# Mutating a minibinder against a tetratricopeptide repeat protein

The target is the tetratricopeptide repeat protein 7 N-terminal domain-containing protein from Polyneoptera.

Target sequence: MAGRGRSCRIESEIEKSREESNWKKVVDLAEQLKLRSPDCECLANFLIGEGKLESFLEEFPPIDANISKARTGLTEAKRYLLSTANEQGRKAGVVLDANLLLGKLHYAMGMYEDSLNYYSQAELQTLTEKQLPSRGLRIVAESYAIKGKWKYRHSN

Starting binder sequence: GIEEQERILREALAFFQEALRLAQRAQKKLEGSETKETEVVRKLIRDLKRDIRQTEAAIRALQ

Backbone model:
Amino acid sequence: MAGRGRSCRIESEIEKSREESNWKKVVDLAEQLKLRSPDCECLANFLIGEGKLESFLEEFPPIDANISKARTGLTEAKRYLLSTANEQGRKAGVVLDANLLLGKLHYAMGMYEDSLNYYSQAELQTLTEKQLPSRGLRIVAESYAIKGKWKYRHSN
Amino acid sequence: GIEEQERILREALAFFQEALRLAQRAQKKLEGSETKETEVVRKLIRDLKRDIRQTEAAIRALQ
Repeated sequence: MAGRGRSCRIESEIEKSREESNWKKVVDLAEQLKLRSPDCECLANFLIGEGKLESFLEEFPPIDANISKARTGLTEAKRYLLSTANEQGRKAGVVLDANLLLGKLHYAMGMYEDSLNYYSQAELQTLTEKQLPSRGLRIVAESYAIKGKWKYRHSN
Repeated sequence: GIEEQERILREALAFFQEALRLAQRAQKKLEGSETKETEVVRKLIRDLKRDIRQTEAAIRALQ
């Protein structure tokens, strides 16, 4: 408890920054967490990936006009998120969220089949049964919205 | 055919409706807060309501 007081403060500041959508600060703090706490490397990598993705999407929203930019500009975010979509991410408690963000990332890149595959791996129905904080609910909601848009687009 | 088109649109509608339900729960948890997340959720709800209306209209046009 006392020996992890500093890591706990960084994690709390990260959560506050995520709630505020201050993604540059999330990346900064996650880099510090990674250096200070090797046991948190997977969580830190997830947060770096999330922050890079969300920072990019603030400047370049996921619309067709931005697909080219997304395919080059999201390379680092993709690498970080993929590094947590595995057994280590499961142990760190981030694998489902990583799959949701990979779904969003691939949607932004115009890779719609990959996007849907990542959403299926996130087990969206199971997540909707959980008690989630507001940001978690919003991310799951966006995942369903993206599935809806894809189905609507392919109805013709 | 038309039956397949309607089935796909009804799937889209169901996804949008689930998304809206979850977004409204997120909005309720943000009650009293005026952070950036609050604004993000408000926009999502607006966009979902538009998507639902559009999808419902598309279904009616097939009937």

All structures and outcomes here come from computation, so they are plausible predictions that no experiment has checked.

1. In the starting design, our baseline, binder Ala12 rests against target Gly148, Lys151 and Tyr152, and binder Phe15 against Tyr144, Lys147, Gly148 and Lys151. What happens on mutating alanine 12 to glutamate and phenylalanine 15 to isoleucine? Result: Predicted binding is about the same, and the baseline stays. Glu12 loses Gly148, while Ile15 keeps all the ring's partners, suggesting that position 15 need not be aromatic.

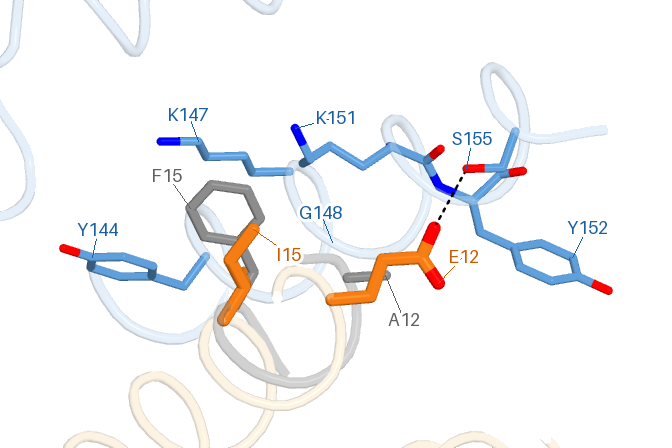
Phenylalanine 15 to isoleucine and alanine 12 to glutamate near target Tyr144, Gly148 and Tyr152, with old side chains gray, new ones orange and target residues blue. These views use one predicted model apiece and draw its polar contacts as dashes; the text goes by what most predictions agree on, which may be fewer bonds.

2. On the binder's first helix, Gln5 grazes target Ser155 and Asn156, while Lys29 lies along Pro133, Ser134 and Leu137. What follows from glutamine 5 to tyrosine with lysine 29 to isoleucine? Result: No real change is predicted, so neither is kept. Tyr5 settles against Ser155 and Asn156, but Ile29 retains only Ser134, and the effects may cancel.

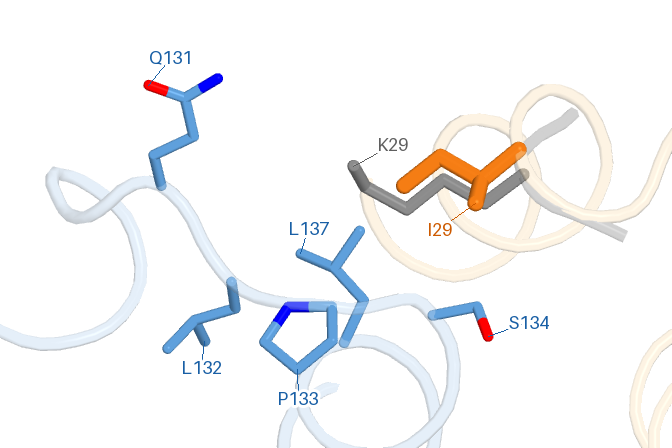
Lysine 29 to isoleucine beside target Pro133, Ser134 and Leu137.

3. Binder Glu18 leans on target Tyr144, and binder Ala23 scarcely reaches Ala141. How does glutamate 18 to alanine with alanine 23 to leucine fare? Result: The pair is predicted to impair binding and is dropped. Ala18 still meets Tyr144 and Leu23 contacts Arg138 and Ala141, but binder Leu48 leaves Ala145. The bulkier leucine may shift the helices, though neither mutation is tested alone.

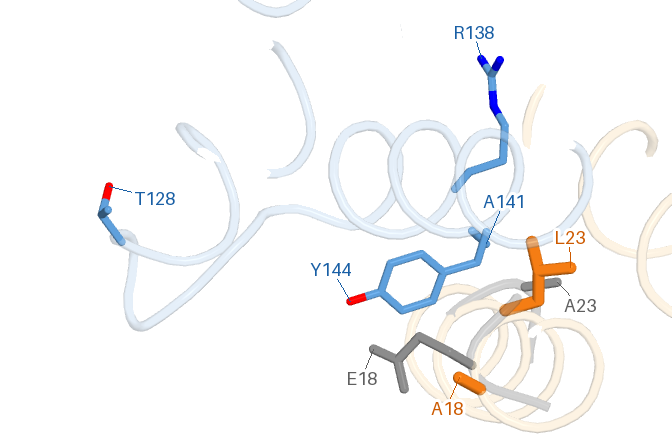
Alanine 23 to leucine and glutamate 18 to alanine near target Arg138, Ala141 and Tyr144.

4. Binder Ala19, midway along the first helix, sits against target Ala141, Tyr144 and Ala145. What does alanine 19 to leucine do? Result: A large loss is predicted, and the baseline stands. The variant finds no reliable binding position, probably because the helices approach too closely here to admit more than a small side chain.

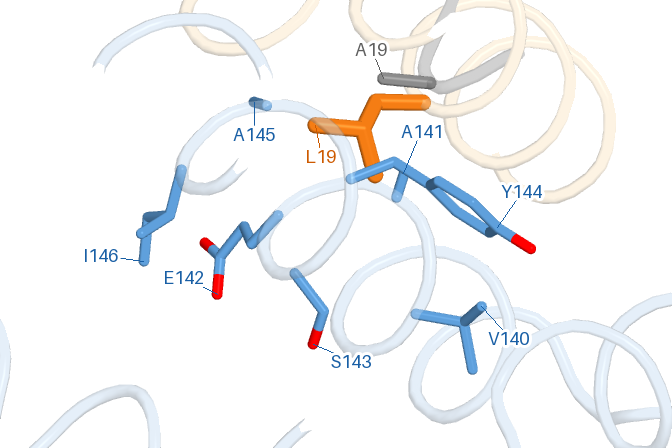
Alanine 19 to leucine, laid onto the earlier pose, by target Ala141, Tyr144 and Ala145.

5. On the binder's second helix, Val40 touches target Arg138. What is the effect of valine 40 to aspartate? Result: This mutation is predicted to improve binding and enters the baseline. Asp40 still lies against Arg138, which binder Glu37 now also packs against. A carboxylate likely suits this positively charged neighbor better than a hydrocarbon does.

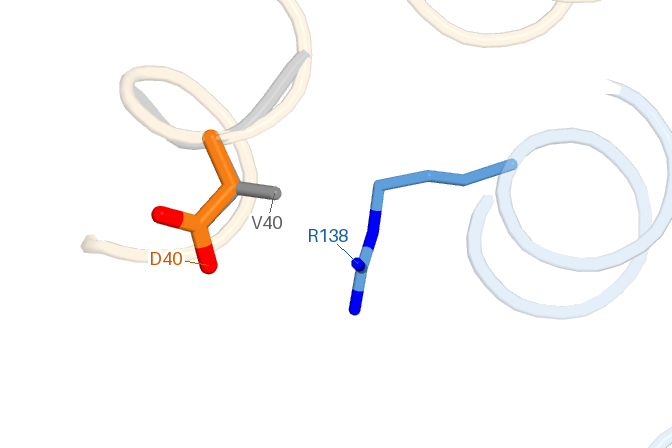
Valine 40 to aspartate beside target Arg138, with the old binder laid onto the new pose.

6. Binder Phe15 covers target Tyr144, Lys147, Gly148 and Lys151, and binder Leu44 meets Glu142. What comes of phenylalanine 15 to tyrosine with leucine 44 to methionine? Result: The predicted effect is a loss, and both are discarded. Tyr15 keeps the same neighbors, Met44 adds Arg138, and binder Asp40 forms a salt bridge with that arginine. These contacts do not explain the decline.

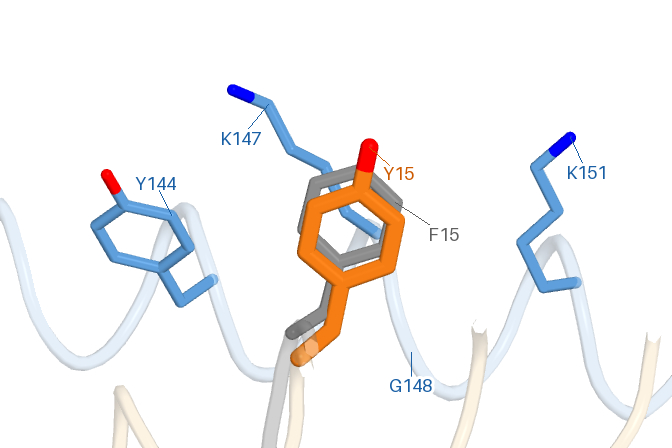
Phenylalanine 15 to tyrosine among target Tyr144, Lys147, Gly148 and Lys151.

7. Binder Ile8 touches target Lys151 and Ser155, and binder Phe15 spans the patch from Tyr144 to Lys151. What about isoleucine 8 to threonine with phenylalanine 15 to asparagine? Result: Together they are predicted to boost binding, and both join the baseline. Thr8 keeps its partners, Asn15 gives up only Lys151, and binder Arg25 gains hydrogen bonds to the backbone of target Thr128 and Lys130. Smaller polar residues may suit this lysine-rich surface and let the helix reseat.

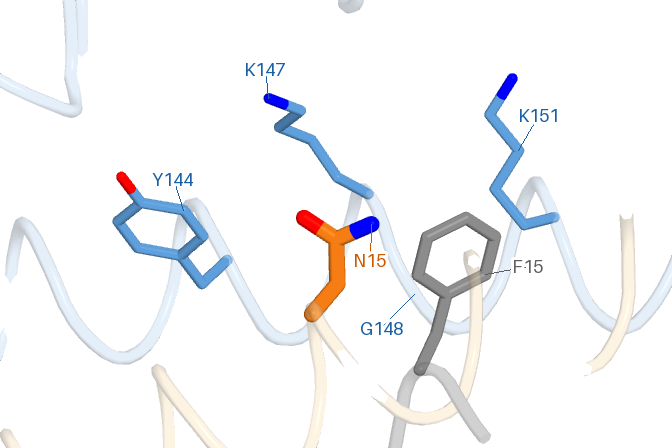
Phenylalanine 15 to asparagine near target Tyr144, Lys147, Gly148 and Lys151.

8. Binder Leu9 lies against target Tyr152 and Ser155, whereas binder Arg21 has no lasting partner on the target. How do leucine 9 to methionine and arginine 21 to lysine compare with the baseline? Result: Predicted binding holds level, and neither is adopted. Met9 makes the same contacts and Lys21 stays free, as might be expected of conservative substitutions.

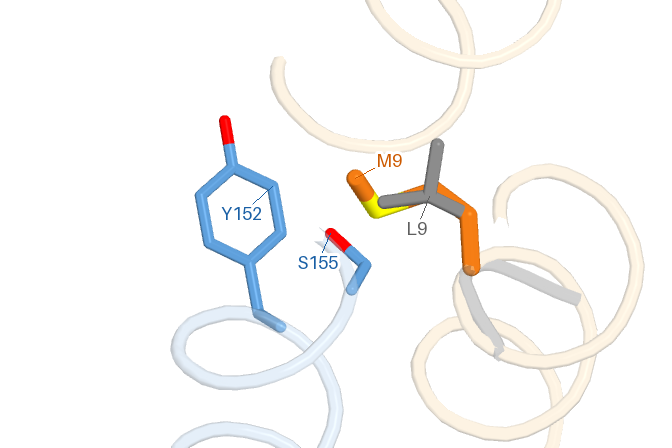
Leucine 9 to methionine beside target Tyr152 and Ser155.

9. Binder Arg25 hydrogen-bonds to the backbone of target Thr128 and Lys130 and rests on Leu137, while binder Thr55 touches Tyr152. What follows from arginine 25 to leucine with threonine 55 to serine? Result: The variant is predicted to diminish binding sharply and is set aside. Leu25 touches only Glu129, and Ser55 hardly reaches Tyr152. Leucine's side chain cannot donate hydrogen bonds, a likely cost, though the shortened residue 55 may contribute.

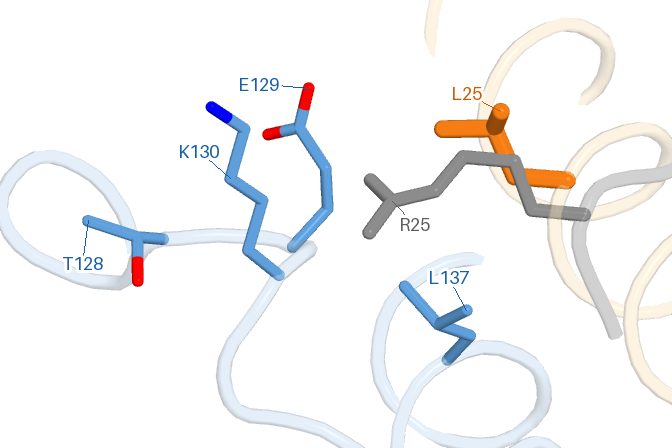
Arginine 25 to leucine near target Thr128, Glu129, Lys130 and Leu137.

10. Binder Glu18 now touches both Thr128 and Tyr144 on the target. What happens with glutamate 18 to phenylalanine? Result: The baseline stays, as the prediction is a steep loss. Phe18 keeps both neighbors, but binder Leu22 leaves Thr128 and binder Arg25 loses its backbone hydrogen bonds. The ring may wedge this part of the target away.

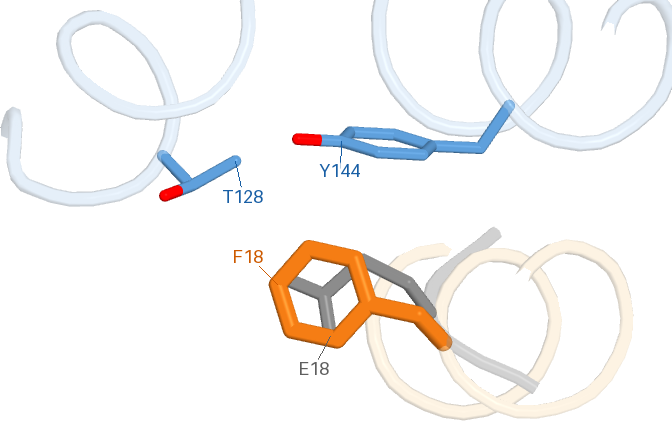
Glutamate 18 to phenylalanine by target Thr128 and Tyr144.

11. Binder Glu37, early in the second helix, touches target Glu19 and Glu20, hydrogen-bonds to Ser21 and forms a salt bridge with Arg138. What does glutamate 37 to aspartate do? Result: It is predicted to impair binding and is not kept. Asp37 only brushes Arg138, and binder Arg25 again loses its backbone bonds. The charge is unchanged, so the shorter reach is the likely cause.

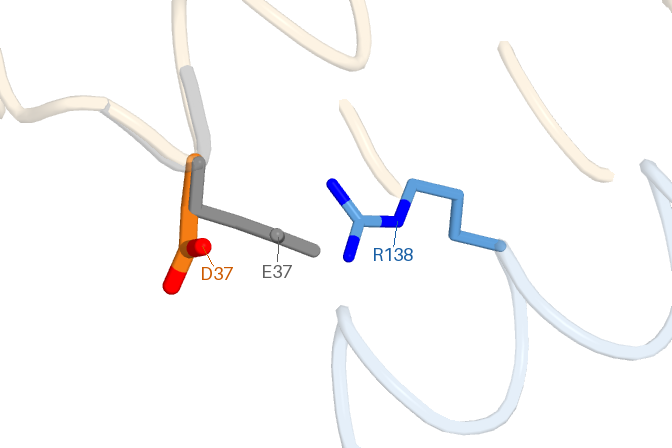
Glutamate 37 to aspartate near target Arg138, with the old binder laid onto the new pose.

12. Binder Thr8 meets target Lys151 and Ser155, while binder Lys36 touches Ser21 and forms a salt bridge with Glu58. How does threonine 8 to isoleucine with lysine 36 to leucine fare? Result: A large predicted loss rules the pair out. Ile8 has the same partners, but Leu36 loses Glu58 and scarcely meets Ser21. The missing charge pair is a plausible cause, although the reversal at position 8 may also matter.

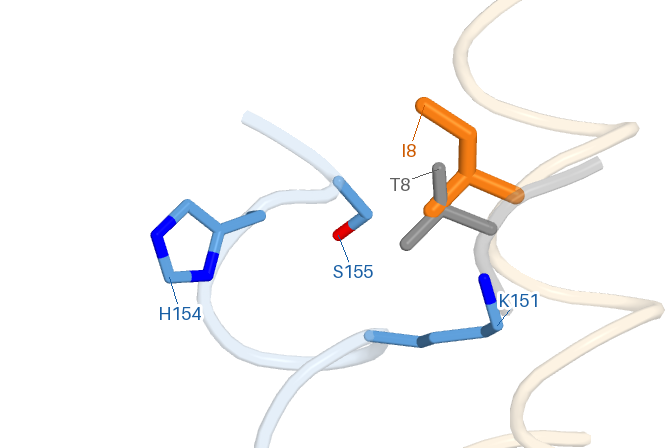
Threonine 8 to isoleucine near target Lys151, His154 and Ser155.

13. Binder Gln5 hydrogen-bonds to the backbone of target Ser155, and binder Glu37 links Ser21 and Arg138. What comes of glutamine 5 to arginine with glutamate 37 to tyrosine? Result: These mutations are predicted to diminish binding greatly, and the baseline stands. Arg5 merely leans on Ser155. Tyr37 touches Glu19, Ser134, Arg135 and Arg138 and bonds to the Ser134 backbone, which apparently cannot make up for the lost acid and hydrogen bonds.

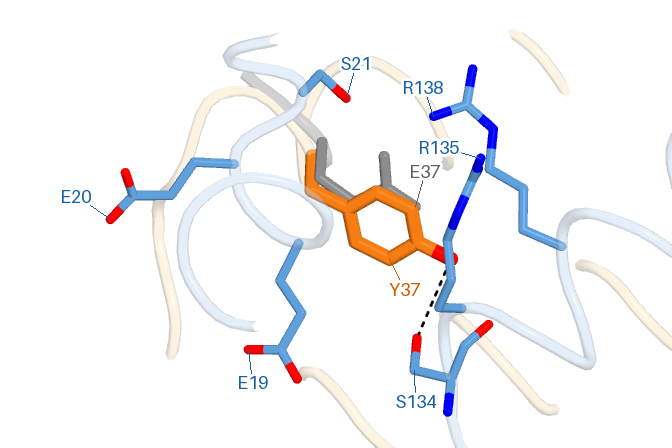
Glutamate 37 to tyrosine among target Glu19, Ser134, Arg135 and Arg138.

14. Binder Ala19 faces target Ala141, Tyr144 and Ala145, and binder Gln54 rests on Tyr152 and hydrogen-bonds to it. What is the effect of alanine 19 to methionine with glutamine 54 to leucine? Result: Predicted binding falls steeply, and both are dropped. No dependable bound arrangement emerges. This echoes leucine at position 19 and suggests crowding again, though the change at 54 could add to it.

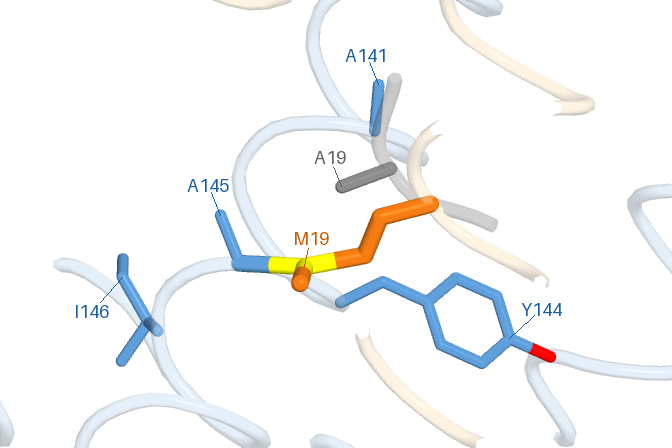
Alanine 19 to methionine by target Ala141, Tyr144 and Ala145.

15. Binder Glu37 pairs with target Arg138 and Ser21, and binder Gln54 with Tyr152. What about glutamate 37 to lysine with glutamine 54 to leucine? Result: The combination is predicted to impair binding severely and is discarded. Lys37 makes no sustained contact, Leu54 only skims Tyr152, and binder Arg25 loses its backbone bonds. Arg138 probably repels the lysine, while leucine cannot replace glutamine's hydrogen bond.

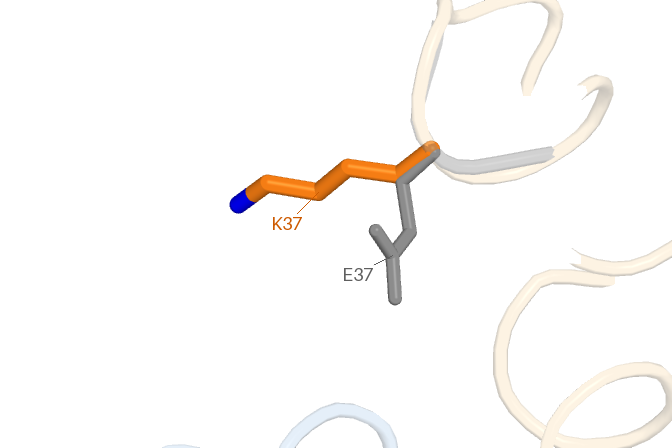
Glutamate 37 to lysine, with the old binder laid onto the new pose and no target residue close enough to draw.

16. Binder Glu18 touches target Thr128 and Tyr144, and binder Leu22 contacts Thr128, Val140, Ala141 and Tyr144. What follows from glutamate 18 to glutamine with leucine 22 to alanine? Result: The outcome is a predicted gain, and both enter the baseline. Gln18 retains only Tyr144 and Ala22 only Ala141, while binder Lys29 gains Leu132 and binder Val41 regains Arg138. Less bulk may let the helices settle better, but neither mutation can be credited alone.

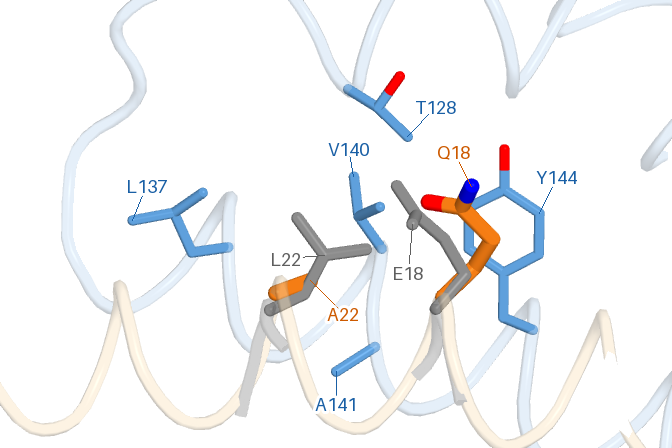
Leucine 22 to alanine and glutamate 18 to glutamine near target Thr128, Val140, Ala141 and Tyr144.

17. Binder Asn15 touches target Tyr144, Lys147 and Gly148, and binder Phe16 covers Ala145, Gly148 and Lys149. How does asparagine 15 to phenylalanine with phenylalanine 16 to glutamate fare? Result: It is predicted to diminish binding, so the baseline is retained. Phe15 recovers Lys151, but Glu16 is left just grazing Gly148. The small alanine and glycine probably offer a flat surface better suited to a ring, though restoring Phe15 may cost something too.

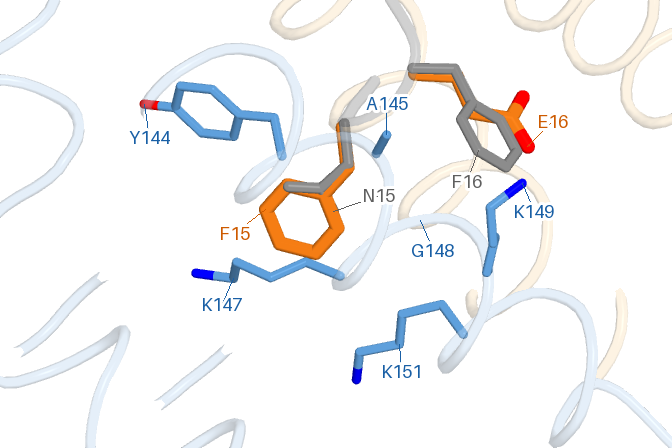
Asparagine 15 to phenylalanine and phenylalanine 16 to glutamate near target Ala145, Gly148, Lys149 and Lys151.

18. Binder Leu9 meets target Tyr152 and Ser155, and binder Lys36 contacts Ser21 and pairs with Glu58. What do leucine 9 to isoleucine and lysine 36 to arginine do? Result: Predicted binding hardly moves, and neither is kept. Ile9 loses Tyr152, while Arg36 preserves the Glu58 salt bridge and adds Glu20. Binder Glu37 trades Ser21 and Arg138 for a hydrogen bond to Ser134, so its exact partners seem able to vary.

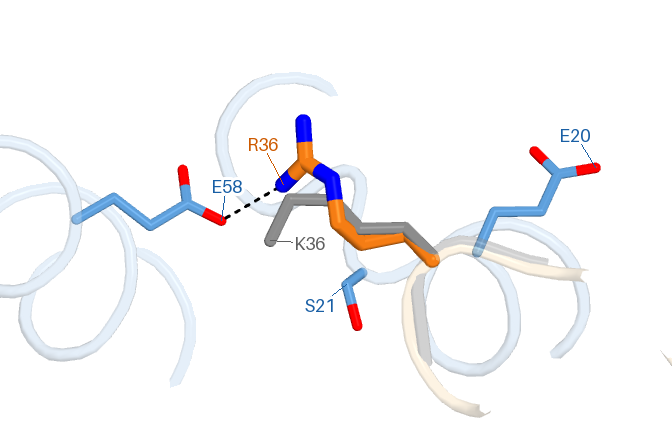
Lysine 36 to arginine near target Glu20, Ser21 and Glu58.

The best design overall is variant 16, carrying Thr8, Asn15, Gln18, Ala22 and Asp40. It is predicted to bind far better than the start, with a confidently modelled interface.

Final binder sequence: GIEEQERTLREALANFQQALRAAQRAQKKLEGSETKETEDVRKLIRDLKRDIRQTEAAIRALQ

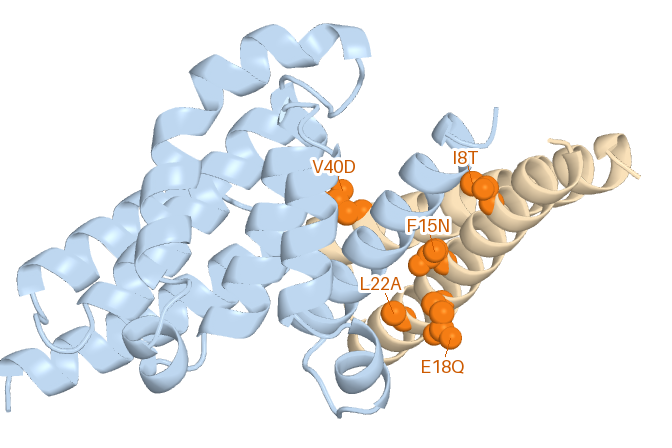
The final complex, with the target pale blue, the binder pale orange and side chains that differ from the start as orange spheres.

Along the target helix from Ala141 to Tyr152, the predictions favor a close fit: alanine at binder position 19, with Phe16 over Ala145 and Gly148. They also favor the pairing of Thr8 with Asn15, and of Gln18 with Ala22. Around this core they favor polar anchors: Arg25 for the backbone of target Thr128 and Lys130, a positive residue at 36 for Glu58, glutamate at 37 and aspartate at 40 near Arg138, and probably Gln54 for Tyr152. They disfavor bulk at 19, a ring at 18, a shortened or non-acidic residue at 37, and hydrophobic replacements for the anchors, though much of that evidence comes from paired mutations.